The binder covers a surface of helices, strands and loops on a DUF1415 domain-containing protein from Thiofilum, where hydrophobic side chains lie among many acidic ones.

Target sequence: MSEQENEHAAVLQATRCWVEQWVVKENLCPFAGKPVRENRVLYQVSHAQRPKQLLSDLTQALEHLAHTPVQELETTLLIHPNVLQDFGVYNAFLDQVDDLLLELDLEGEIQVASFHPHYQFADTDYDDVENFTNRSPYPMLHLIREASIEQAIDYHPNIDAIPIRNIEHVRNLGIEHMRTLLAQCKRD

The starting design, a 64-residue minibinder: MRLNKKEFLEYLYSLYEKYYNLAESKKLKKRIYYQYMKEKLFAHTHGDFGRAIKRFLRFIKKNM

Structure prediction before any mutation:
């Protein structure tokens, strides 16, 4: 196998591991379990090395999601291991993502969530445990249908408690557990 | 502007309450409620608090 094919497969494997063993297993995202079980999550690797190339790949991924029935494709993870490795630069880039959604007339239809290996919420220390809810093995953009979010709001009577429960849960697991999980997902 | 979690929750709620009360129809009130809930949940679980505020304000500008 070529070097690029090996890297592509490793990125996909690490990301699937993280979604299944962290996000779904620890119930961090109430939207994730069923689409993962029903194989309606697209894991797509972008080989972009510059932000403009990533925006082009994102455009194609957004149009694909928008034109595919939810019964076939609920959500997309666009994984970009070769661009925006600095979290500050990644976070600033999200404004361009929002501009793209407006240009494509997808605001109100699709939101784009952020995951990054160095994710840091405002007014936290880097090692604060709550940052780990959003620390993925690679930088990525999570393309979410707004209708799926609305359905979750209607379906979960105590949805406001989820962020609080998530923080309490990750504190109980401990930071070393989360570091070990990420390292294990990236091995092999 | 980067908001912490407490600042975000307080500010988003204040915007929600203001525009919910200003809305003249039950349909618009319901849309504002859903937008508030979407941005609150999305930002807490998947995104940046500042982006959620910007999206909420754009929704308000477009619909009011």
């Amino acid at each position: 196998m070529s070097e690029q094919e090996n890297e592509h497969a490793a990125v996909l494997q690490a990301t699937r591991c993280w979604v299944e063993q962290w996000v779904v297993k620890e119930n961090l995202c109430p939207f994730a379990g069923k689409p993962v079980r029903e194989n309606r999550v697209l894991y797509q690797v972008s080989h972009a090395q510059r932000p403009k190339q990533l925006l082009s790949d994102l455009t194609q991924a957004l149009e694909h999601l928008a034109h595919t029935p939810v019964q076939e494709l609920e959500t997309t993870l666009l994984i970009h291991p070769n661009v925006l490795q600095d979290f500050g630069v990644y976070n600033a880039f999200l404004d361009q993502v929002d501009d793209l959604l407006l240009e494509l007339d997808l605001e109100g239809e699709i939101q784009v969530a952020s995951f990054h290996p160095h994710y840091q919420f405002a007014d936290t220390d880097y090692d604060d445990v709550e940052n780990f809810t959003n620390r993925s093995p690679y930088p990525m953009l999570h393309l979410i249908r707004e209708a799926s979010i609305e359905q979750a709001i209607d379906y979960h009577p105590n949805i406001d408690a989820i962020p609080i429960r998530n923080i309490e849960h990750v504190r109980n697991l401990g930071i070393e557990h989360m570091r070990t999980l990420l390292a294990q997902c990236k091995r092999d | 502007m980067r908001l912490n979690k407490k600042e975000f929750l307080e500010y988003l709620y204040s915007l929600y309450e203001k525009y919910y009360n200003l809305a003249e129809s039950k349909k618009l009130k319901k849309r504002i409620y859903y937008q508030y809930m979407k941005e609150k949940l999305f930002a807490h679980t998947h995104g940046d608090f500042g982006r959620a505020i910007k999206r909420f304000l754009r929704f308000i500008k477009k619909n009011m």

All structures and binding outcomes here are computational estimates, and none has been measured. Each design alters the current lead, meaning the best binder so far, which is initially the starting design. Changed residues always belong to the binder, and the partners they touch belong to the target.

## Design 1

Q: Binder Lys40 forms a salt bridge with target Asp160, and Leu41 rests on target Phe31 and Ile159. What happens with asparagine in place of Lys40 and arginine in place of Leu41?

A: The pair is expected to reduce affinity sharply, and no reliable binding arrangement emerges. Losing a charge pair and pushing a charge into a hydrophobic patch could both contribute.

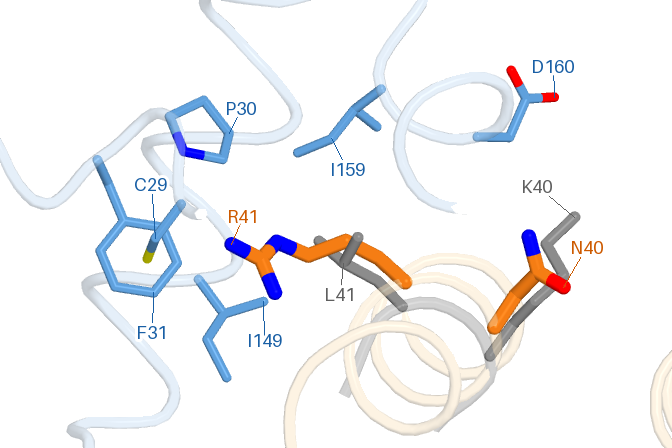
Asparagine in place of Lys40 and arginine in place of Leu41 near target Phe31, Ile159 and Asp160, with old side chains gray, new ones orange and target residues blue. These views use one predicted model apiece and draw its polar contacts as dashes; a bond that most other predictions lack is treated as absent in the text.

## Design 2

Q: Loop residue His44 lies against target Pro163, while Phe49 has no stable partner. How does the binder fare with phenylalanine in place of His44 and tyrosine in place of Phe49?

A: Predicted affinity stays about level. Phe44 keeps the proline contact and Tyr49 only grazes Asp123, so exchanging rings seems to add little.

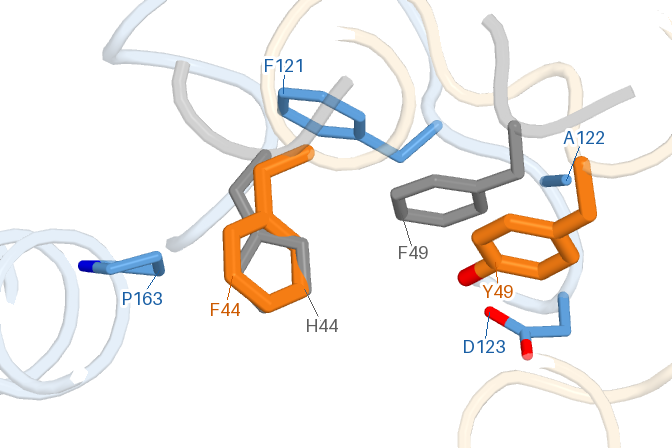
Phenylalanine in place of His44 and tyrosine in place of Phe49, with target Asp123 and Pro163.

## Design 3

Q: Leu9, in the first helix, makes no lasting target contact. What about glutamate in place of Leu9?

A: Little change in affinity is expected. Glu9 also stays off the target, which probably explains the tolerance.

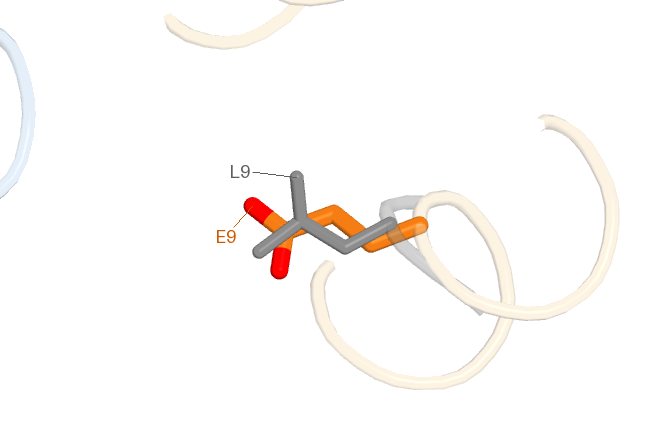
Glutamate in place of Leu9, with no target residue nearby.

## Design 4

Q: Arg2 brushes target Ala122, and Met37, in the second helix, contacts Ile153 and Asp160. What follows from lysine in place of Arg2 and isoleucine in place of Met37?

A: Affinity is expected to hold roughly steady. Lys2 has no regular partner, and Ile37 keeps only Ile153, perhaps the more useful of methionine's contacts.

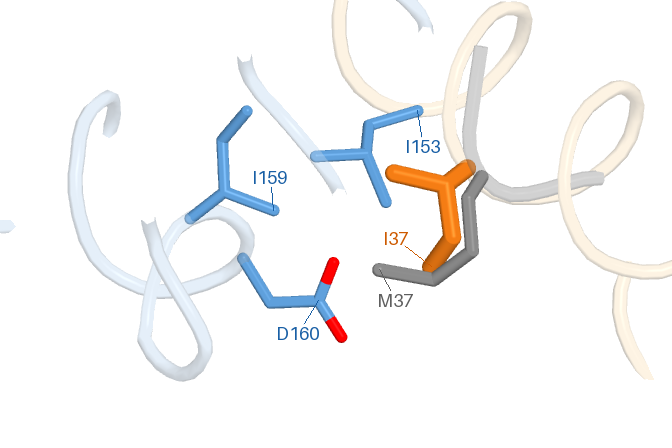
Isoleucine in place of Met37, with target Ile153 and Asp160.

## Design 5

Q: Asn4, in the opening loop, leans on target Asp123. What does threonine in place of Asn4 do?

A: It leaves expected affinity much the same. Thr4 hardly reaches Asp123, suggesting that this contact matters little.

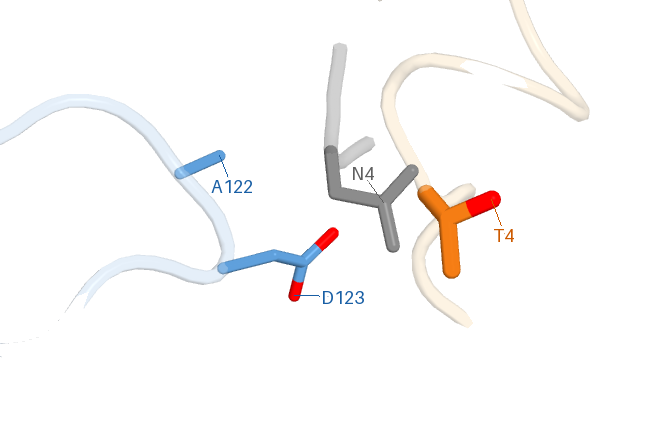
Threonine in place of Asn4, with target Ala122 and Asp123.

## Design 6

Q: Arg2 just reaches target Ala122. What about tyrosine in place of Arg2?

A: The prediction is essentially unchanged affinity. Tyr2 finds no steady partner, so this position looks peripheral.

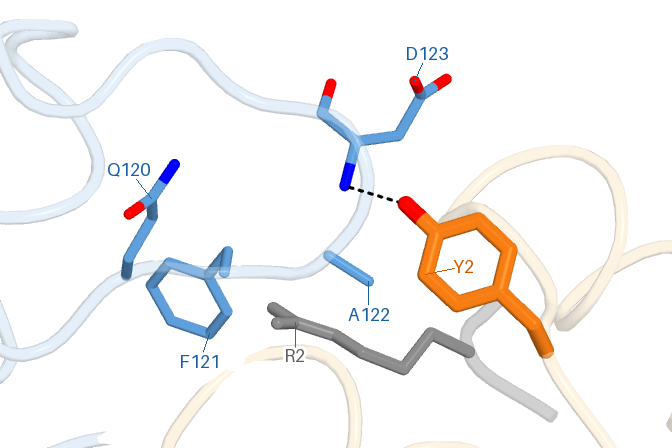
Tyrosine in place of Arg2, with target Gln120 through Asp123.

## Design 7

Q: Lys38, in the second helix, forms salt bridges with target Glu146 and Glu150 and lies against Ile149. How does phenylalanine in place of Lys38 fare?

A: It is expected to reduce affinity. The ring contacts Gln111 and Ile149, which apparently cannot repay the lost charge pairing. The starting design remains the current lead.

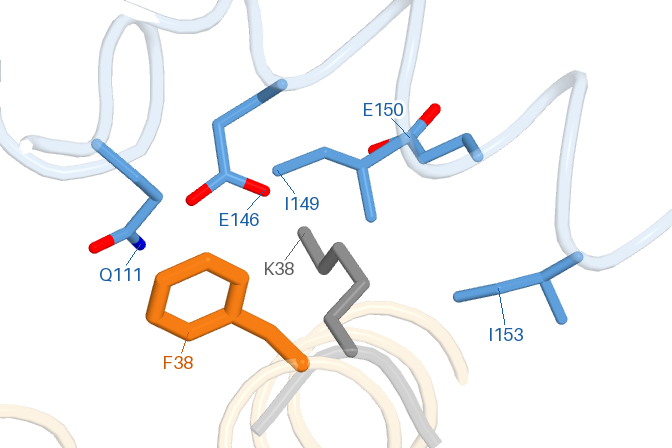
Phenylalanine in place of Lys38, with target Gln111, Glu146, Ile149 and Glu150.

## Design 8

Q: Arg51, in the third helix, touches target Leu94 and forms a salt bridge with Asp98. What comes of isoleucine in place of Arg51?

A: This change is expected to enhance affinity, and the design becomes the current lead. Ile51 nestles against Leu94 and Asp98 while binder Arg58 takes up a bridge to Asp98, plausibly combining hydrophobic packing with continued charge pairing.

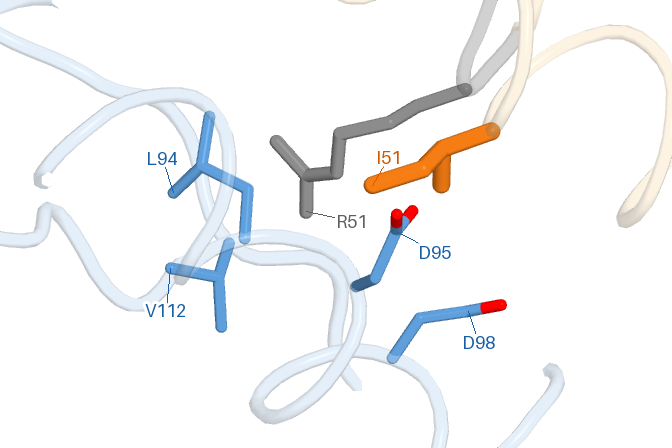
Isoleucine in place of Arg51, with target Leu94, Asp95 and Asp98.

## Design 9

Q: Ile51 now sits against target Leu94 and Asp98. What about valine in place of Ile51?

A: Reduced affinity is expected, so isoleucine stays. Valine, one carbon smaller, keeps Asp98 but loses Leu94, probably for lack of reach.

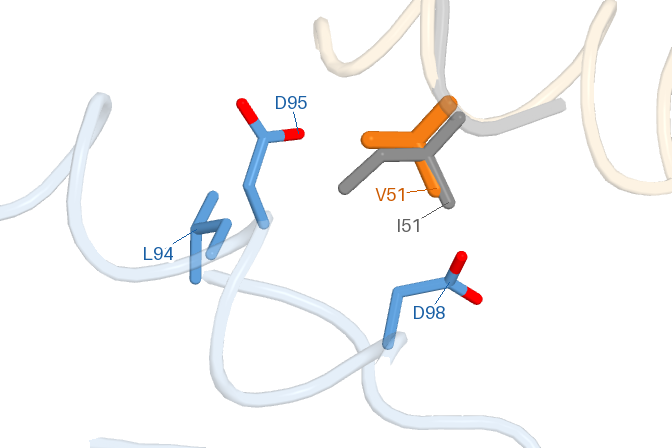
Valine in place of Ile51, with target Leu94 and Asp98.

## Design 10

Q: Gln35, in the second helix, skims target Glu146. What does tyrosine in place of Gln35 do?

A: It is expected to reduce affinity. Tyr35 only grazes Gly108 and Glu146. Binder Lys38 loses its bridge to Glu150 and Phe42 leaves Ala113, which may outweigh new backbone hydrogen bonds from binder His44 and Thr45.

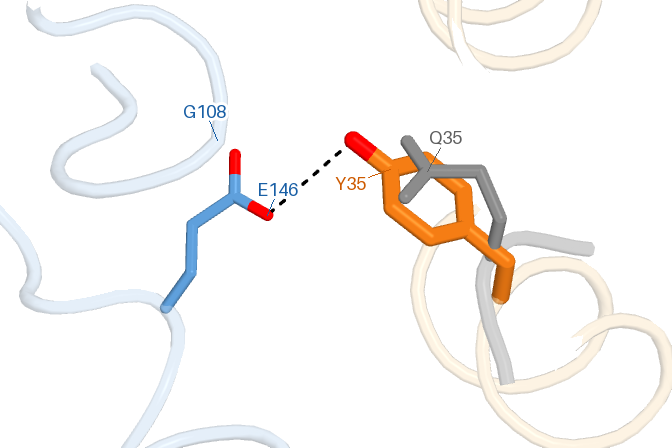
Tyrosine in place of Gln35, with target Gly108 and Glu146.

## Design 11

Q: Met37 rests on target Ile153, and Lys40 pairs with Asp160. What happens with tyrosine in place of Met37 and asparagine in place of Lys40?

A: A large reduction in affinity is expected. Tyr37 contacts Ile153 and Ile159 and hydrogen-bonds to Asp160, but Asn40 has no stable partner. Both designs lacking Lys40 fare badly, hinting that its salt bridge matters, though neither isolates it.

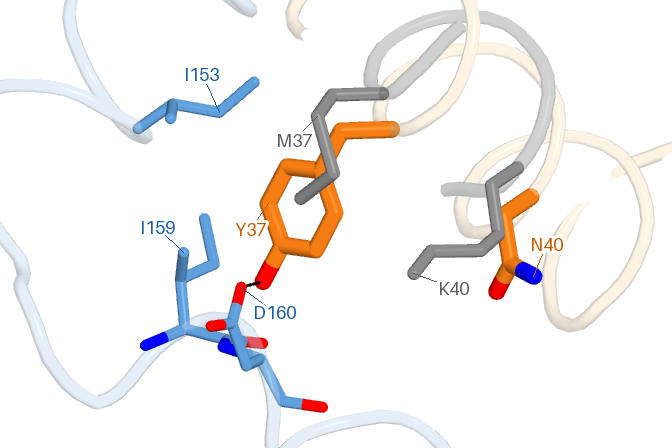
Tyrosine in place of Met37 and asparagine in place of Lys40, with target Ile153, Ile159 and Asp160.

## Design 12

Q: In the third helix, the backbone of Gly47 hydrogen-bonds to target Tyr119, while Asn63 has no steady contact. What follows from glutamate in place of Gly47 and tyrosine in place of Asn63?

A: Together they are expected to enhance affinity greatly, and both join Ile51 in the current lead. Glu47 lies against Asn91 and Ala92, while binder Leu41 gains Ile153 and Thr45 gains Tyr119. Tyr63 stays off the target, so the added side chain at 47 may be responsible, but the two effects cannot be separated.

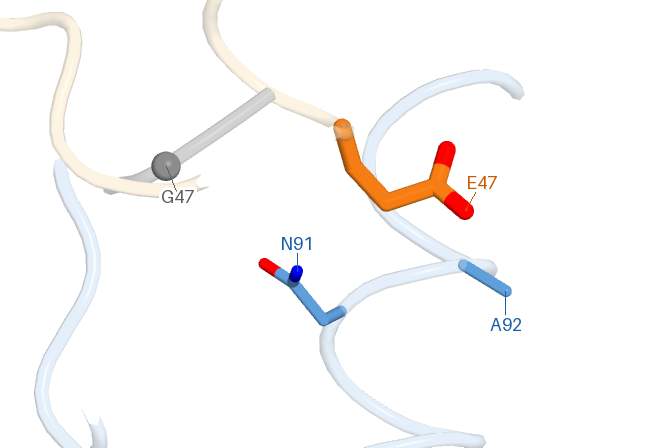
Glutamate in place of Gly47, with target Asn91 and Ala92 and the old binder superimposed on the new pose.

## Design 13

Q: The backbone of Lys5 hydrogen-bonds to target Asp123. His44 now contacts Tyr119 and Phe121 and shares a backbone hydrogen bond with Ala122. What about phenylalanine in place of Lys5 and tryptophan in place of His44?

A: Expected affinity is much reduced. The binder shifts, Phe5 brushes Ile164, and Trp44 meets Asn134, Pro163 and Ile167. Binder Thr45 loses Phe87 and Asn91. Tryptophan may be too bulky for histidine's site, though either change could cause the shift.

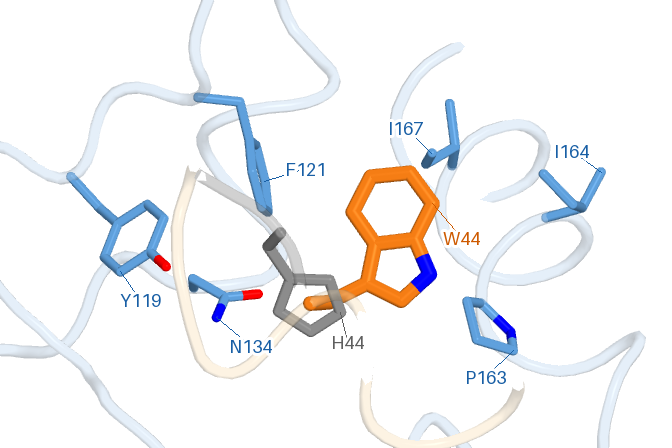
Tryptophan in place of His44, with target Tyr119, Phe121, Asn134, Pro163 and Ile167.

## Design 14

Q: Lys30, in the second helix, lightly touches target Asp154. How does arginine in place of Lys30 fare?

A: Despite conserving charge, it is expected to reduce affinity severely. Arg30 has no lasting partner, and the binder shifts, moving its His44 from Tyr119 to Pro163. The local contacts do not explain so large an effect.

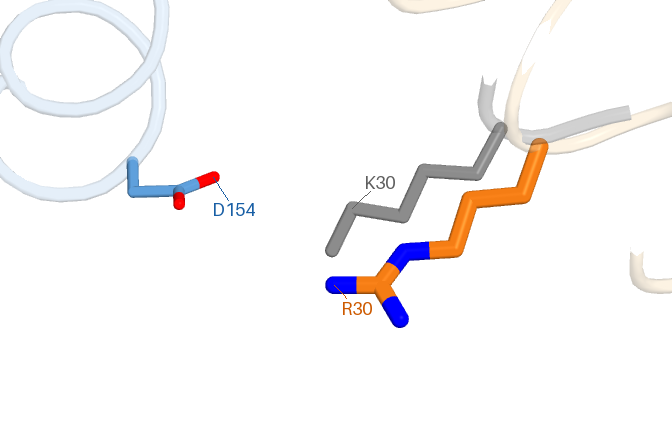
Arginine in place of Lys30, with target Asp154.

## Design 15

Q: Arg58, in the third helix, forms salt bridges with target Asp98 and Glu107 and rests on Leu102. What does isoleucine in place of Arg58 do?

A: A steep reduction in affinity is predicted. Ile58 scarcely reaches Leu102, the binder shifts, and its Phe42 loses Ala113 and Ile144. The long, charged arginine probably anchors this end of the helix.

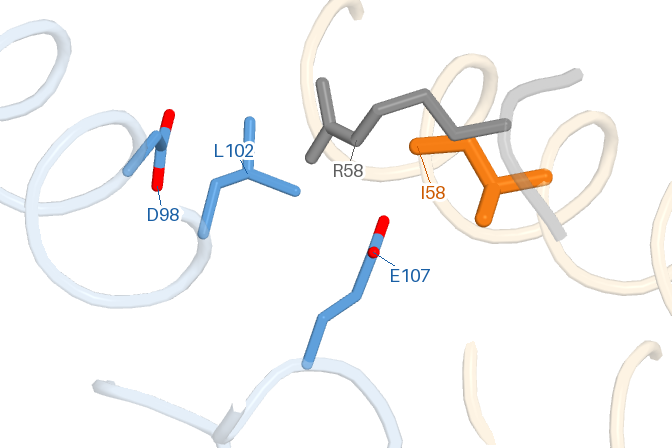
Isoleucine in place of Arg58, with target Asp98, Leu102 and Glu107.

## Design 16

Q: Ile51 contacts target Leu94, Asp95 and Asp98, and Arg55 forms a salt bridge with Asp98. What comes of tryptophan in place of Ile51 and lysine in place of Arg55?

A: The pair is expected to reduce affinity greatly. Trp51 merely skims Asp98, and Lys55 trades the bridge for glancing contacts with Glu107 and Gln111. An ill-fitting ring, the lost bridge or both may be to blame.

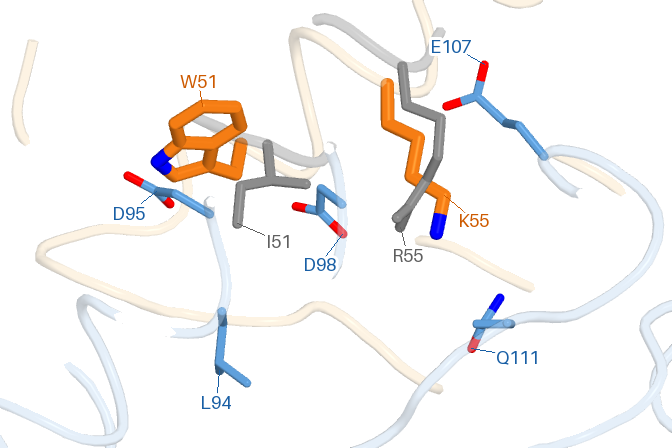
Tryptophan in place of Ile51 and lysine in place of Arg55, with target Leu94, Asp98, Glu107 and Gln111.

## Design 17

Q: In the current lead, Ile51 still lies against target Leu94, Asp95 and Asp98. What happens with arginine in place of Ile51?

A: Restoring arginine is expected to enhance affinity, making this the current lead. Arg51 touches Leu94, hydrogen-bonds to Asn91 and forms a salt bridge with Asp95. Binder Glu47 now hydrogen-bonds to Asn91 too, and Lys30 pairs with Asp154. Isoleucine wins the earlier comparison, so the preference seems to depend on context: with Glu47 and Tyr63 present, arginine finds different partners.

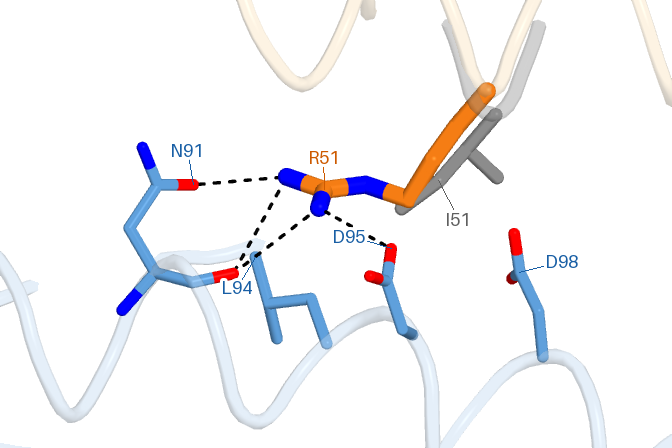
Arginine in place of Ile51, with target Asn91, Leu94 and Asp95.

## Design 18

Q: Glu47 hydrogen-bonds to target Asn91, while Arg58 rests on Leu102 and forms a salt bridge with Glu107. What about valine in place of Glu47 and histidine in place of Arg58?

A: Strongly reduced affinity is expected, and neither change is kept. Val47 contacts Phe87, Asn91 and Tyr119 without the hydrogen bond. His58 keeps Leu102 but offers Glu107 only a hydrogen bond. Binder Lys30 and Lys38 also lose their bridges to Asp154 and Glu150, so weaker polar pairing is a plausible cause.

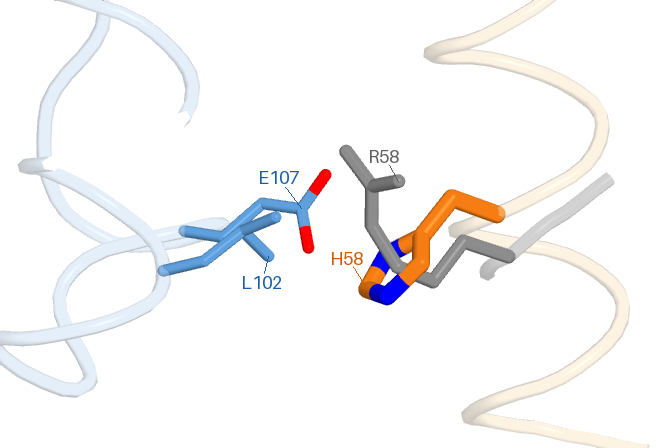
Histidine in place of Arg58, with target Leu102 and Glu107.

## The resulting binder

The best overall is design 17: MRLNKKEFLEYLYSLYEKYYNLAESKKLKKRIYYQYMKEKLFAHTHEDFGRAIKRFLRFIKKYM

It differs from the start only by glutamate in place of Gly47 and tyrosine in place of Asn63, which together are expected to enhance affinity greatly. Its interface is predicted with confidence.

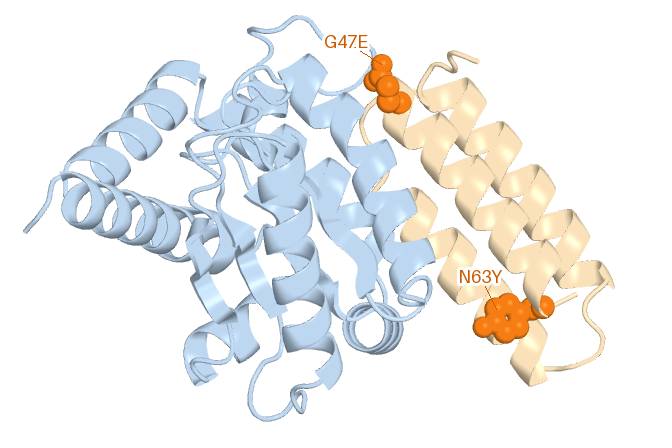
The whole final complex, with the target pale blue, the binder pale orange, and the changed Glu47 and Tyr63 side chains as orange spheres.

The predictions favor a hydrophobic center flanked by long, positively charged side chains. Binder Tyr34 and Met37 cover target Ile153, Leu41 meets Ile159, and Phe42 sits among target Phe31, Ala113, Ile144 and Ile149. Around them, binder lysines 30, 38 and 40 pair with target Asp154, Glu146 and Glu150, and Asp160, while arginines 51, 55 and 58 pair with Asp95, Asp98 and Glu107.

They also favor binder His44 and Thr45 seated against target Tyr119, and the combination of Glu47 and Tyr63, with Glu47 and Arg51 hydrogen-bonding to target Asn91. Binder positions 2, 4 and 9 appear tolerant. The predictions argue against removing the flanking positive charges, placing valine at 51 or tyrosine at 35, or even exchanging Lys30 for arginine. Less certainly, because each comes with a second change, they disfavor arginine at 41 and tryptophan at 44 or 51.